The starting design is a nanobody that sits against a mostly looped surface of a C-type lysozyme inhibitor domain-containing protein from Fluviicola, using all three CDRs and part of its framework. All structures and binding outcomes described here are computed, not measured.

Target sequence: MKKNVLALLSILFLFSCGNNDSVFKKNRNMEFNCENDFKVHFKESTTITNSDSTTTISVSVKSKNLNEEYIMQQVRAASGVKYATKDGKFIFWEHQGEFSFGTEDSTYCLCE

Starting nanobody sequence: EVQLVESGGGLVQAGGSLRLSCVASGITLRNNQNAWYRQPPGNERDWVATIWRSTLWYADSVKGRFTVSRDNAKNTLYLQMNSLEPEDTATYYCWDVSDGIWGQGTLVTVSS

In silico complex, binder last:
């Protein structure tokens, strides 16, 4: 009697072993010294919960006249890797081995 | 040739509605970040709305009155503008963040 109940519980545990509460976090950070005394910190944070993945990208920019954090997403680009704010106003773009920060109308700085 | 062509602008009385269209050629809007901006007379361009995949974002000043959408089969971005106010008077621009392309603009005039 108890053997059969224990076997059923083991089978139920195997069906439930798709643990639904696991959380995994991973961060990627890059720091840049850019032209015109800009300093840029790129941070990509990925959280994986039960096979769902959420990625947040922040680009922190500091200069004489700017001290802002921009939440960006990676967007499709014809070349390189482009990150843009929701409004598309601010761009952080890797293109041909260089990073740049600015707007589409105006590059504020090139970064190494 | 790559271009974005806006249409649907015109003169409308306060409280009225307009639908703007932006037809893309030479690029594909699917999977791109697309935005609407507007430039009031004598002022800088202001962000209005963005579509990125299935996500929609709006400036606070237009939230609840304007709706951005995209028809991928027609390669066309739309802006439905309801409850128009004189402060909505501007040239409206279509902006493809991914490929870095602006449209030429369409003028919307909202009279009292």
């Amino acid at each position: 009697m108890k053997k059969n109940v224990l076997a059923l519980l083991s089978i139920l545990f195997l069906f439930s072993c798709g643990n639904n509460d696991s959380v995994f976090k991973k961060n990627r950070n890059m720091e840049f010294n850019c032209e015109n005394d800009f300093k840029v910190h790129f941070k990509e944070s990925t959280t994986i919960t039960n096979s769902d993945s959420t990625t947040t990208i922040s680009v922190s920019v500091k200069s004489k006249n700017l001290n802002e954090e921009y939440i960006m997403q990676q967007v499709r680009a014809a070349s390189g890797v482009k990150y843009a704010t929701k409004d598309g106003k601010f761009i952080f773009w890797e293109h041909q081995g260089e990073f740049s920060f600015g707007t589409e109308d105006s590059t504020y700085c090139l970064c190494e | 040739e790559v271009q974005l062509v806006e249409s649907g602008g015109g003169l409308v009385q306060a409280g009225g509605s307009l639908r703007l269209s932006c037809v893309a050629s030479g690029i594909t809007l699917r999977n791109n970040q697309n935005a609407w901006y507007r430039q009031p007379p004598g002022n800088e361009r202001d962000w209005v709305a963005t579509i990125w995949r299935s996500t929609l974002w709006y400036a606070d000043s237009v939230k609840g009155r304007f709706t951005v959408s995209r028809d991928n089969a027609k390669n066309t971005l739309y802006l439905q503008m309801n409850s128009l106010e004189p402060e909505d008077t501007a040239t409206y621009y279509c902006w493809d963040v991914s490929d870095g392309i602006w449209g030429q603009g369409t003028l919307v005039t909202v009279s009292s």

Residues are numbered sequentially along each chain, not by an antibody scheme. The binder's Gln33 and Trp52 lie against the target's Gln73 and Val75, while its Tyr37, Trp47, Thr50 and Trp57 meet the target loop at Lys86 and Asp87. In CDR3, Trp95, Val97 and Ser98 reach the target's Arg76, Lys82, Gly88 and Glu104. Each trial mutates the best design so far, called the template.

After S98F and D99S in CDR3, predicted affinity is far lower. Ser98 hydrogen-bonds to the backbone of the target's Arg76, rests against that residue and bonds to Lys82 through its own backbone, whereas Asp99 only grazes the target's Ala78. The variant has no reliable pose. A phenyl ring may crowd the serine's place, though the two mutations are not separated.

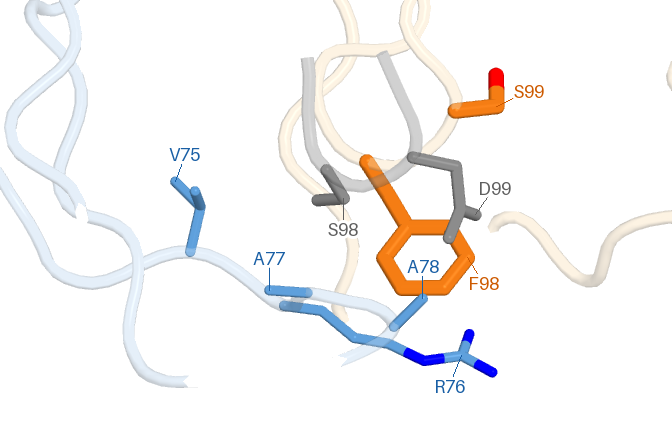
S98F and D99S beside the target's Val75 to Ala78, with old side chains gray, new ones orange and target residues blue. Only one of the repeated predictions is pictured each time, with dashes for its possible hydrogen bonds; the discussion ignores those that don't recur across predictions.

Predicted binding by the S98D variant trails far behind the template's. A carboxylate near the target's Arg76 and Lys82 might seem attractive, yet no convincing complex forms. Aspartate is larger than serine and cannot donate its side-chain hydrogen bond, so fit may matter more here than charge.

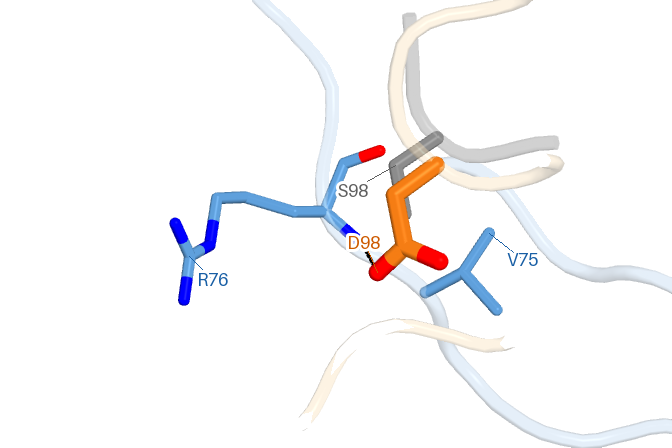
S98D beside the target's Val75 and Arg76.

With V97F and S98D together, affinity will probably fall steeply. Val97 lies against the target's Gly88 and bonds to Lys82 through its backbone, but the variant cannot be placed with confidence. Since S98D alone does as much, the effect of Phe97 is unknown.

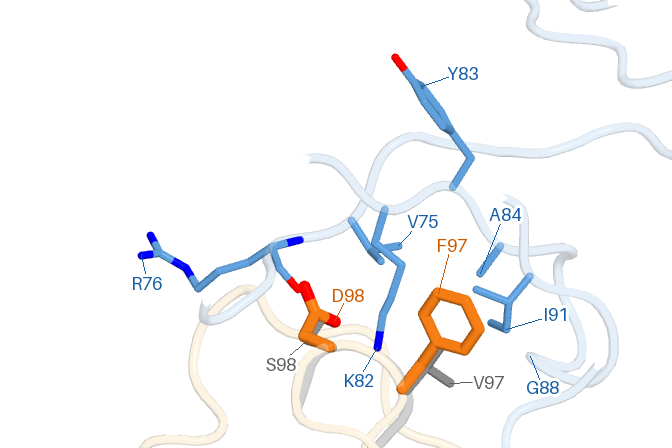
V97F and S98D laid onto the template's pose, near the target's Arg76, Lys82 and Gly88.

The binder with R30E in CDR1 roughly matches the template in predicted affinity. Neither side chain keeps hold of the target, which probably explains why reversing the charge matters so little. Elsewhere, the binder's Trp47 gains contact with the target's Lys86.

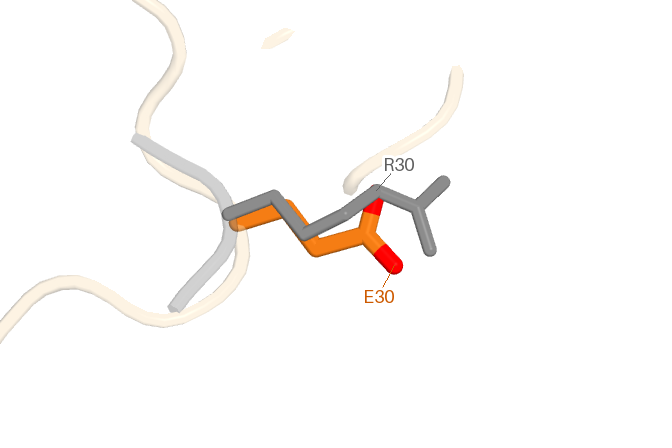
R30E, with no target residue close enough to draw.

Swap in R30H and the binder is expected to bind much like the template. The imidazole, like the arginine it replaces, finds no lasting partner on the target.

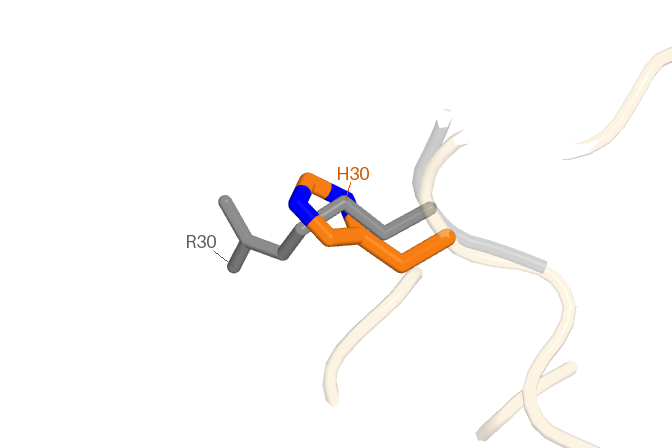
R30H, with no target residue nearby.

After Q33L in CDR1 and D99S in CDR3, predicted affinity is about the same. Leu33 gives up glutamine's hydrogen bonds to the target's Gln73 and the backbone of Thr85 and Lys86, but keeps contact with Val75 and adds Lys86. Nonpolar packing may offset the lost bonds. Ser99 loses a marginal contact, the binder's Thr28 gains a backbone bond to the target's Arg76, and Val97 trades the target's Gly88 for Val75. Tolerance of D99S here points to Phe98 as the likelier problem in the first trial.

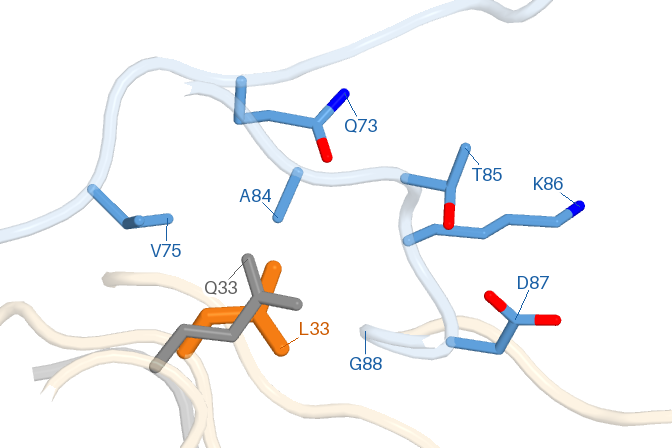
Q33L among the target's Gln73, Val75, Thr85 and Lys86.

Predicted binding by the T50N variant falls far short of the template's. Thr50 in CDR2 both hydrogen-bonds to the backbone of the target's Lys86 and packs against that residue. With asparagine there is no dependable pose, perhaps because its longer amide cannot reproduce the compact pairing of hydroxyl and methyl.

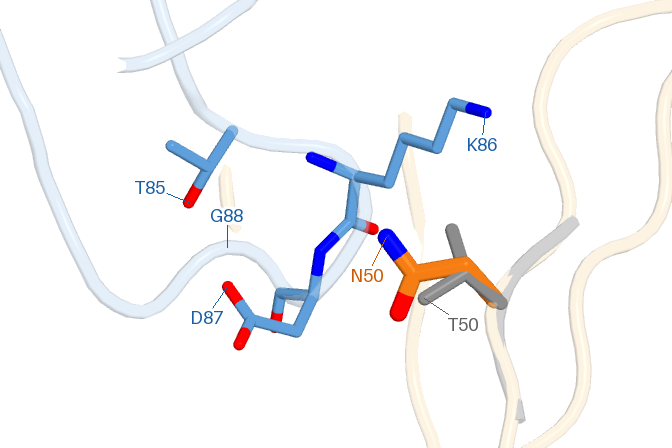
T50N laid onto the template's pose, beside the target's Thr85 to Gly88.

With R30K, affinity will probably stay put. Lysine keeps the positive charge and likewise makes no stable target contact. Acidic, aromatic and basic replacements all behave alike, as suits a position outside the interface.

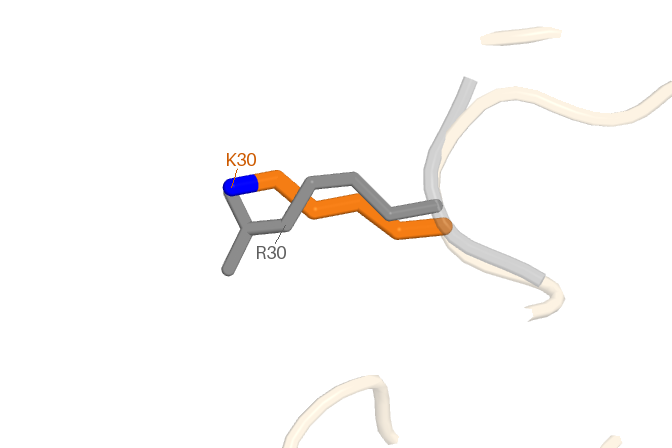
R30K, with no target residue within drawing range.

The binder with S98G is predicted to outbind the template. Glycine keeps the backbone bond to the target's Lys82 but gives up serine's contacts with Arg76. CDR1 takes these over: Asn32 packs against Arg76 and bonds to its backbone, and Thr28 adds a backbone bond to it. The gain comes despite the loss of bonds from the binder's Gln33 to Gln73 and from its Val97 to Lys82. Removing the side chain plausibly lets the loops settle around the arginine, consistent with the poor showing of larger residues here. S98G is carried forward.

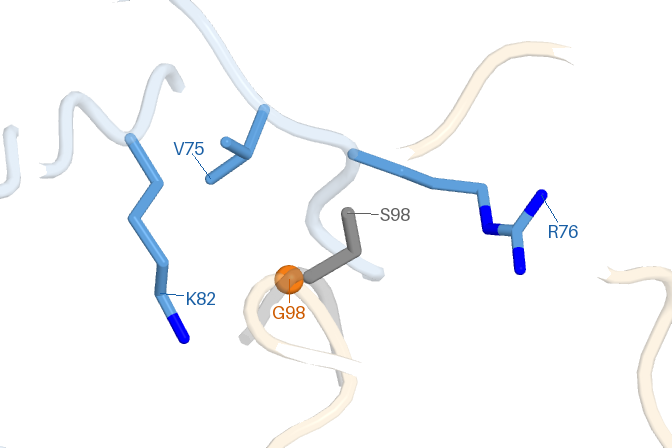
S98G near the target's Val75, Arg76 and Lys82.

Swap in G100A and the result is a weaker predicted binder. Both residues at this CDR3 position merely brush the target's Glu104, but the nearby framework residue Trp102 loses its hydrogen bond to that glutamate. The added methyl may shift the loop without offering a bond in return.

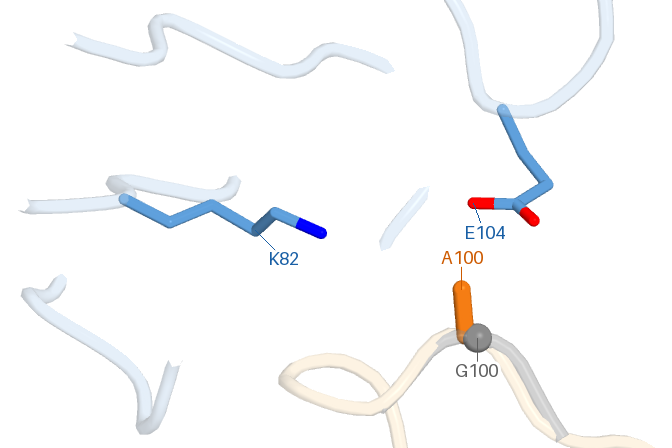
G100A near the target's Lys82 and Glu104.

After G100T, predicted affinity is lower. Threonine makes no sustained target contact. The binder's Asn32 gains packing against Val75, but two interactions present in the template disappear: Trp52's bond to the backbone of the target's Gln74, and Asp99's salt bridge to Arg76. The branched side chain may disturb how the loop sits.

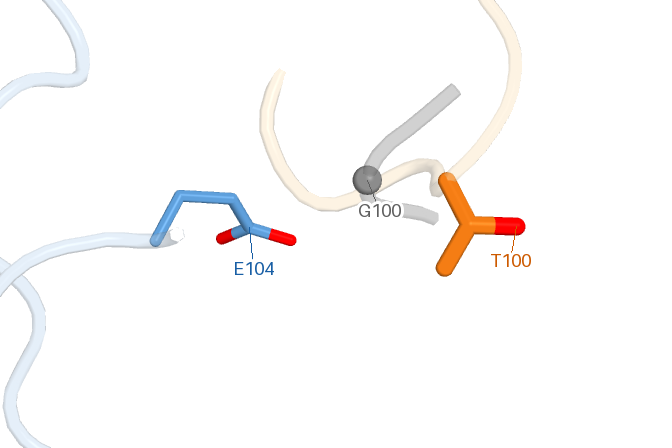
G100T near the target's Glu104.

Predicted binding by the N32T variant lags far behind the template's. Asn32 lies against the target's Arg76 and bonds to its backbone, and with threonine no credible pose remains. A shorter side chain, branched close to the main chain, probably cannot make the same reach.

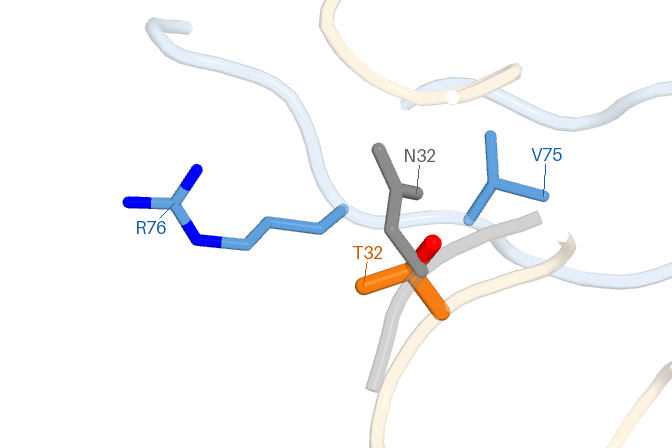
N32T beside the target's Val75 and Arg76.

With W57F in CDR2 and G98P in CDR3, affinity will probably drop sharply. Trp57 spans the target's Gln73 and Lys86, and Gly98 bonds to Lys82 through its backbone. The variant has no well-defined pose. Phenylalanine covers less surface, while proline stiffens the loop and removes a backbone NH, so either could be responsible.

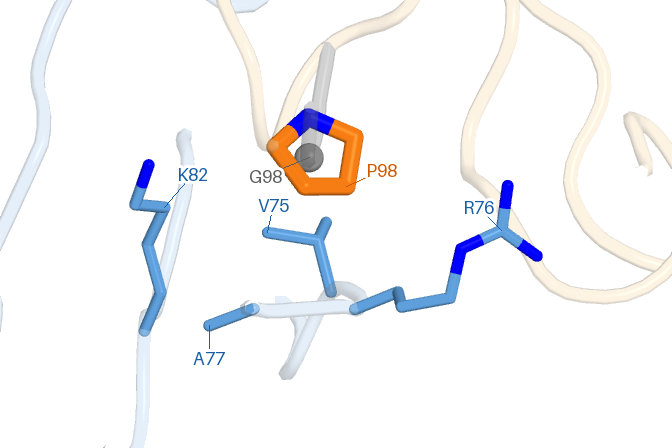
G98P laid onto the template's pose, near the target's Val75, Arg76 and Lys82.

The binder with Q33M and G100S is predicted to outbind the template by a wide margin. Met33 surrenders glutamine's bonds to the backbone of the target's Thr85 and Lys86, and packs against Gln73 and Lys86 as well as Val75. Its flexible, nonpolar chain seems suited to the space between them. Ser100 only skims the target's Lys82 and Glu104. The richer packing suggests a role for methionine, but neither mutation is tested alone. Both are carried forward.

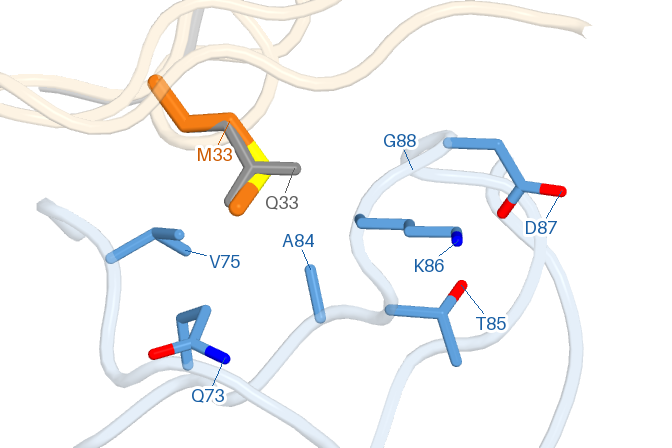
Q33M among the target's Gln73, Val75, Thr85 and Lys86.

Swap in W52Y and the binder is expected to bind about as well as the template. Tyrosine repeats both roles of this CDR2 tryptophan, lying against the target's Gln73 and bonding to the backbone of Gln74. An aromatic ring bearing a hydrogen-bond donor appears sufficient.

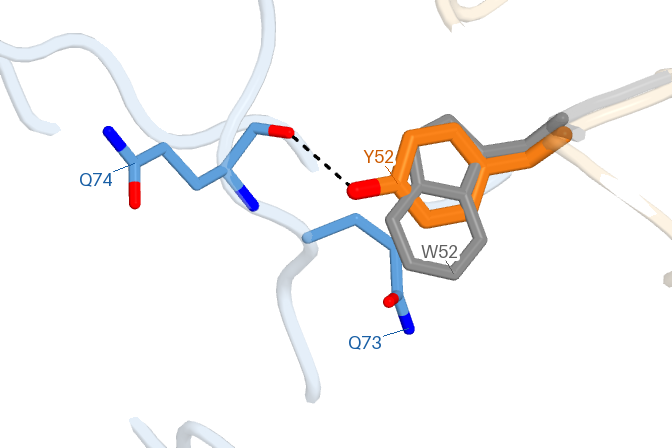
W52Y beside the target's Gln73 and Gln74.

After V97N, predicted affinity is far lower. Val97 rests on the target's Gly88, and the asparagine variant yields no trustworthy pose. That modest contact hardly explains so large a loss; valine may also support the shape of CDR3, or the amide may be buried without a partner.

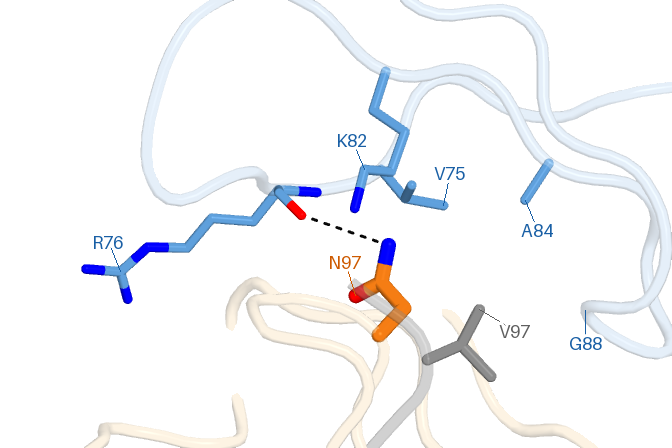
V97N near the target's Val75, Lys82, Ala84 and Gly88.

Predicted binding by the W95K variant resembles the template's. Trp95 packs against the target's Gly88 and Glu104, whereas lysine forms a salt bridge with Glu104. Charge pairing apparently makes up for the lost aromatic surface, and Trp95 stays.

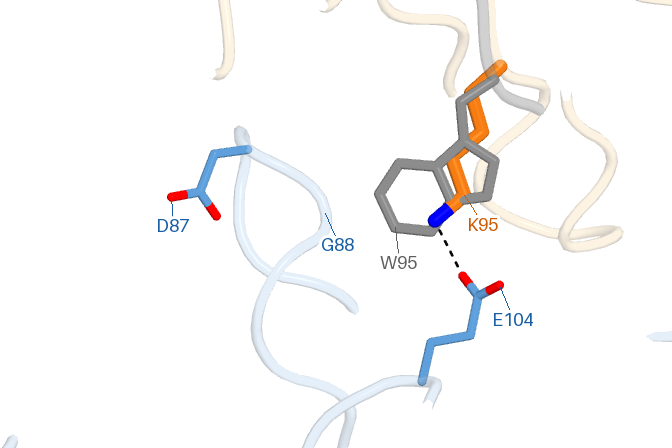
W95K near the target's Asp87, Gly88 and Glu104.

With D99A, affinity will probably decrease. Asp99, marginal in the starting design, now forms a salt bridge with the target's Arg76, which alanine hardly reaches. The binder's Asp96 also loses its bridge to Arg76, and Asn32 its bond to the arginine's backbone. These contacts seem to support one another.

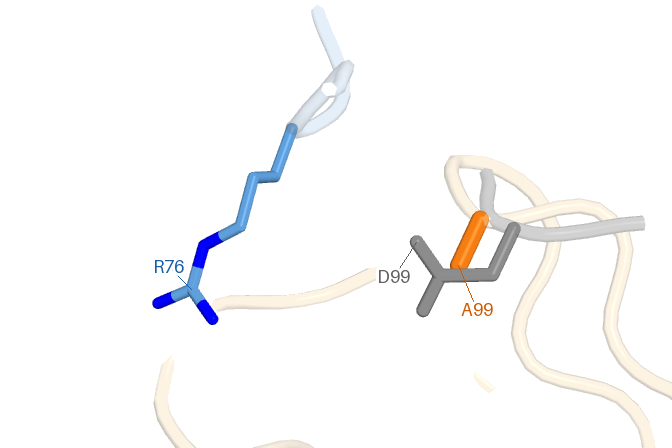
D99A beside the target's Arg76.

The binder with N32D is predicted to outperform the template. Aspartate has nearly the shape of asparagine, preserving the packing and backbone bond with the target's Arg76 while adding a salt bridge. Elsewhere, the binder's Ser100 now packs against and hydrogen-bonds to Glu104, and Val97 loses contact with Gly88. Set beside N32T, this suggests that charge helps when the shape is retained. N32D is kept.

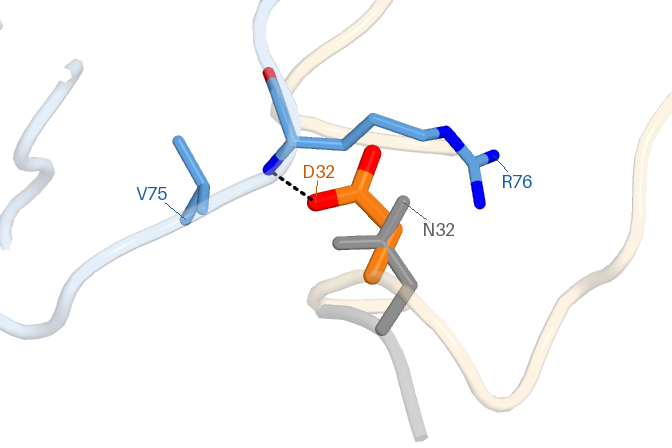
N32D beside the target's Val75 and Arg76.

The best design overall carries N32D, Q33M, S98G and G100S. Its interface is modelled with confidence, and its predicted binding is far stronger than that of the start.

Final nanobody sequence: EVQLVESGGGLVQAGGSLRLSCVASGITLRNDMNAWYRQPPGNERDWVATIWRSTLWYADSVKGRFTVSRDNAKNTLYLQMNSLEPEDTATYYCWDVGDSIWGQGTLVTVSS

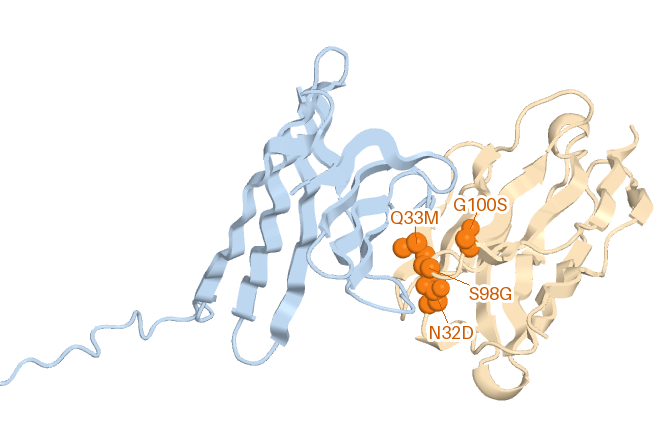
The final complex, with the target pale blue, the binder pale orange and side chains that differ from the start as orange spheres.

The predictions favor a binder that surrounds the target's Arg76 with carboxylates, here Asp32, Asp96 and Asp99, with glycine at binder position 98 leaving room and bonding to the target's Lys82. Along the target's Gln73, Val75 and Lys86, they favor methionine at binder position 33, a mutation seen only together with Ser100, and tryptophan or tyrosine at 52. The binder's Tyr37, Trp47, Thr50 and Trp57 hold the loop at Lys86 and Asp87. The target's Glu104 takes hydrogen bonds from the binder's Ser100 and Trp102, and accepts either tryptophan packing or a lysine charge from position 95. Binder position 30 tolerates every replacement tried.

The predictions disfavor aspartate, and probably bulky or rigid residues, at binder position 98, along with threonine at 32, asparagine at 50 or 97, and alanine or threonine at 100. They also argue against removing the charge of Asp99 once it has engaged the target's Arg76.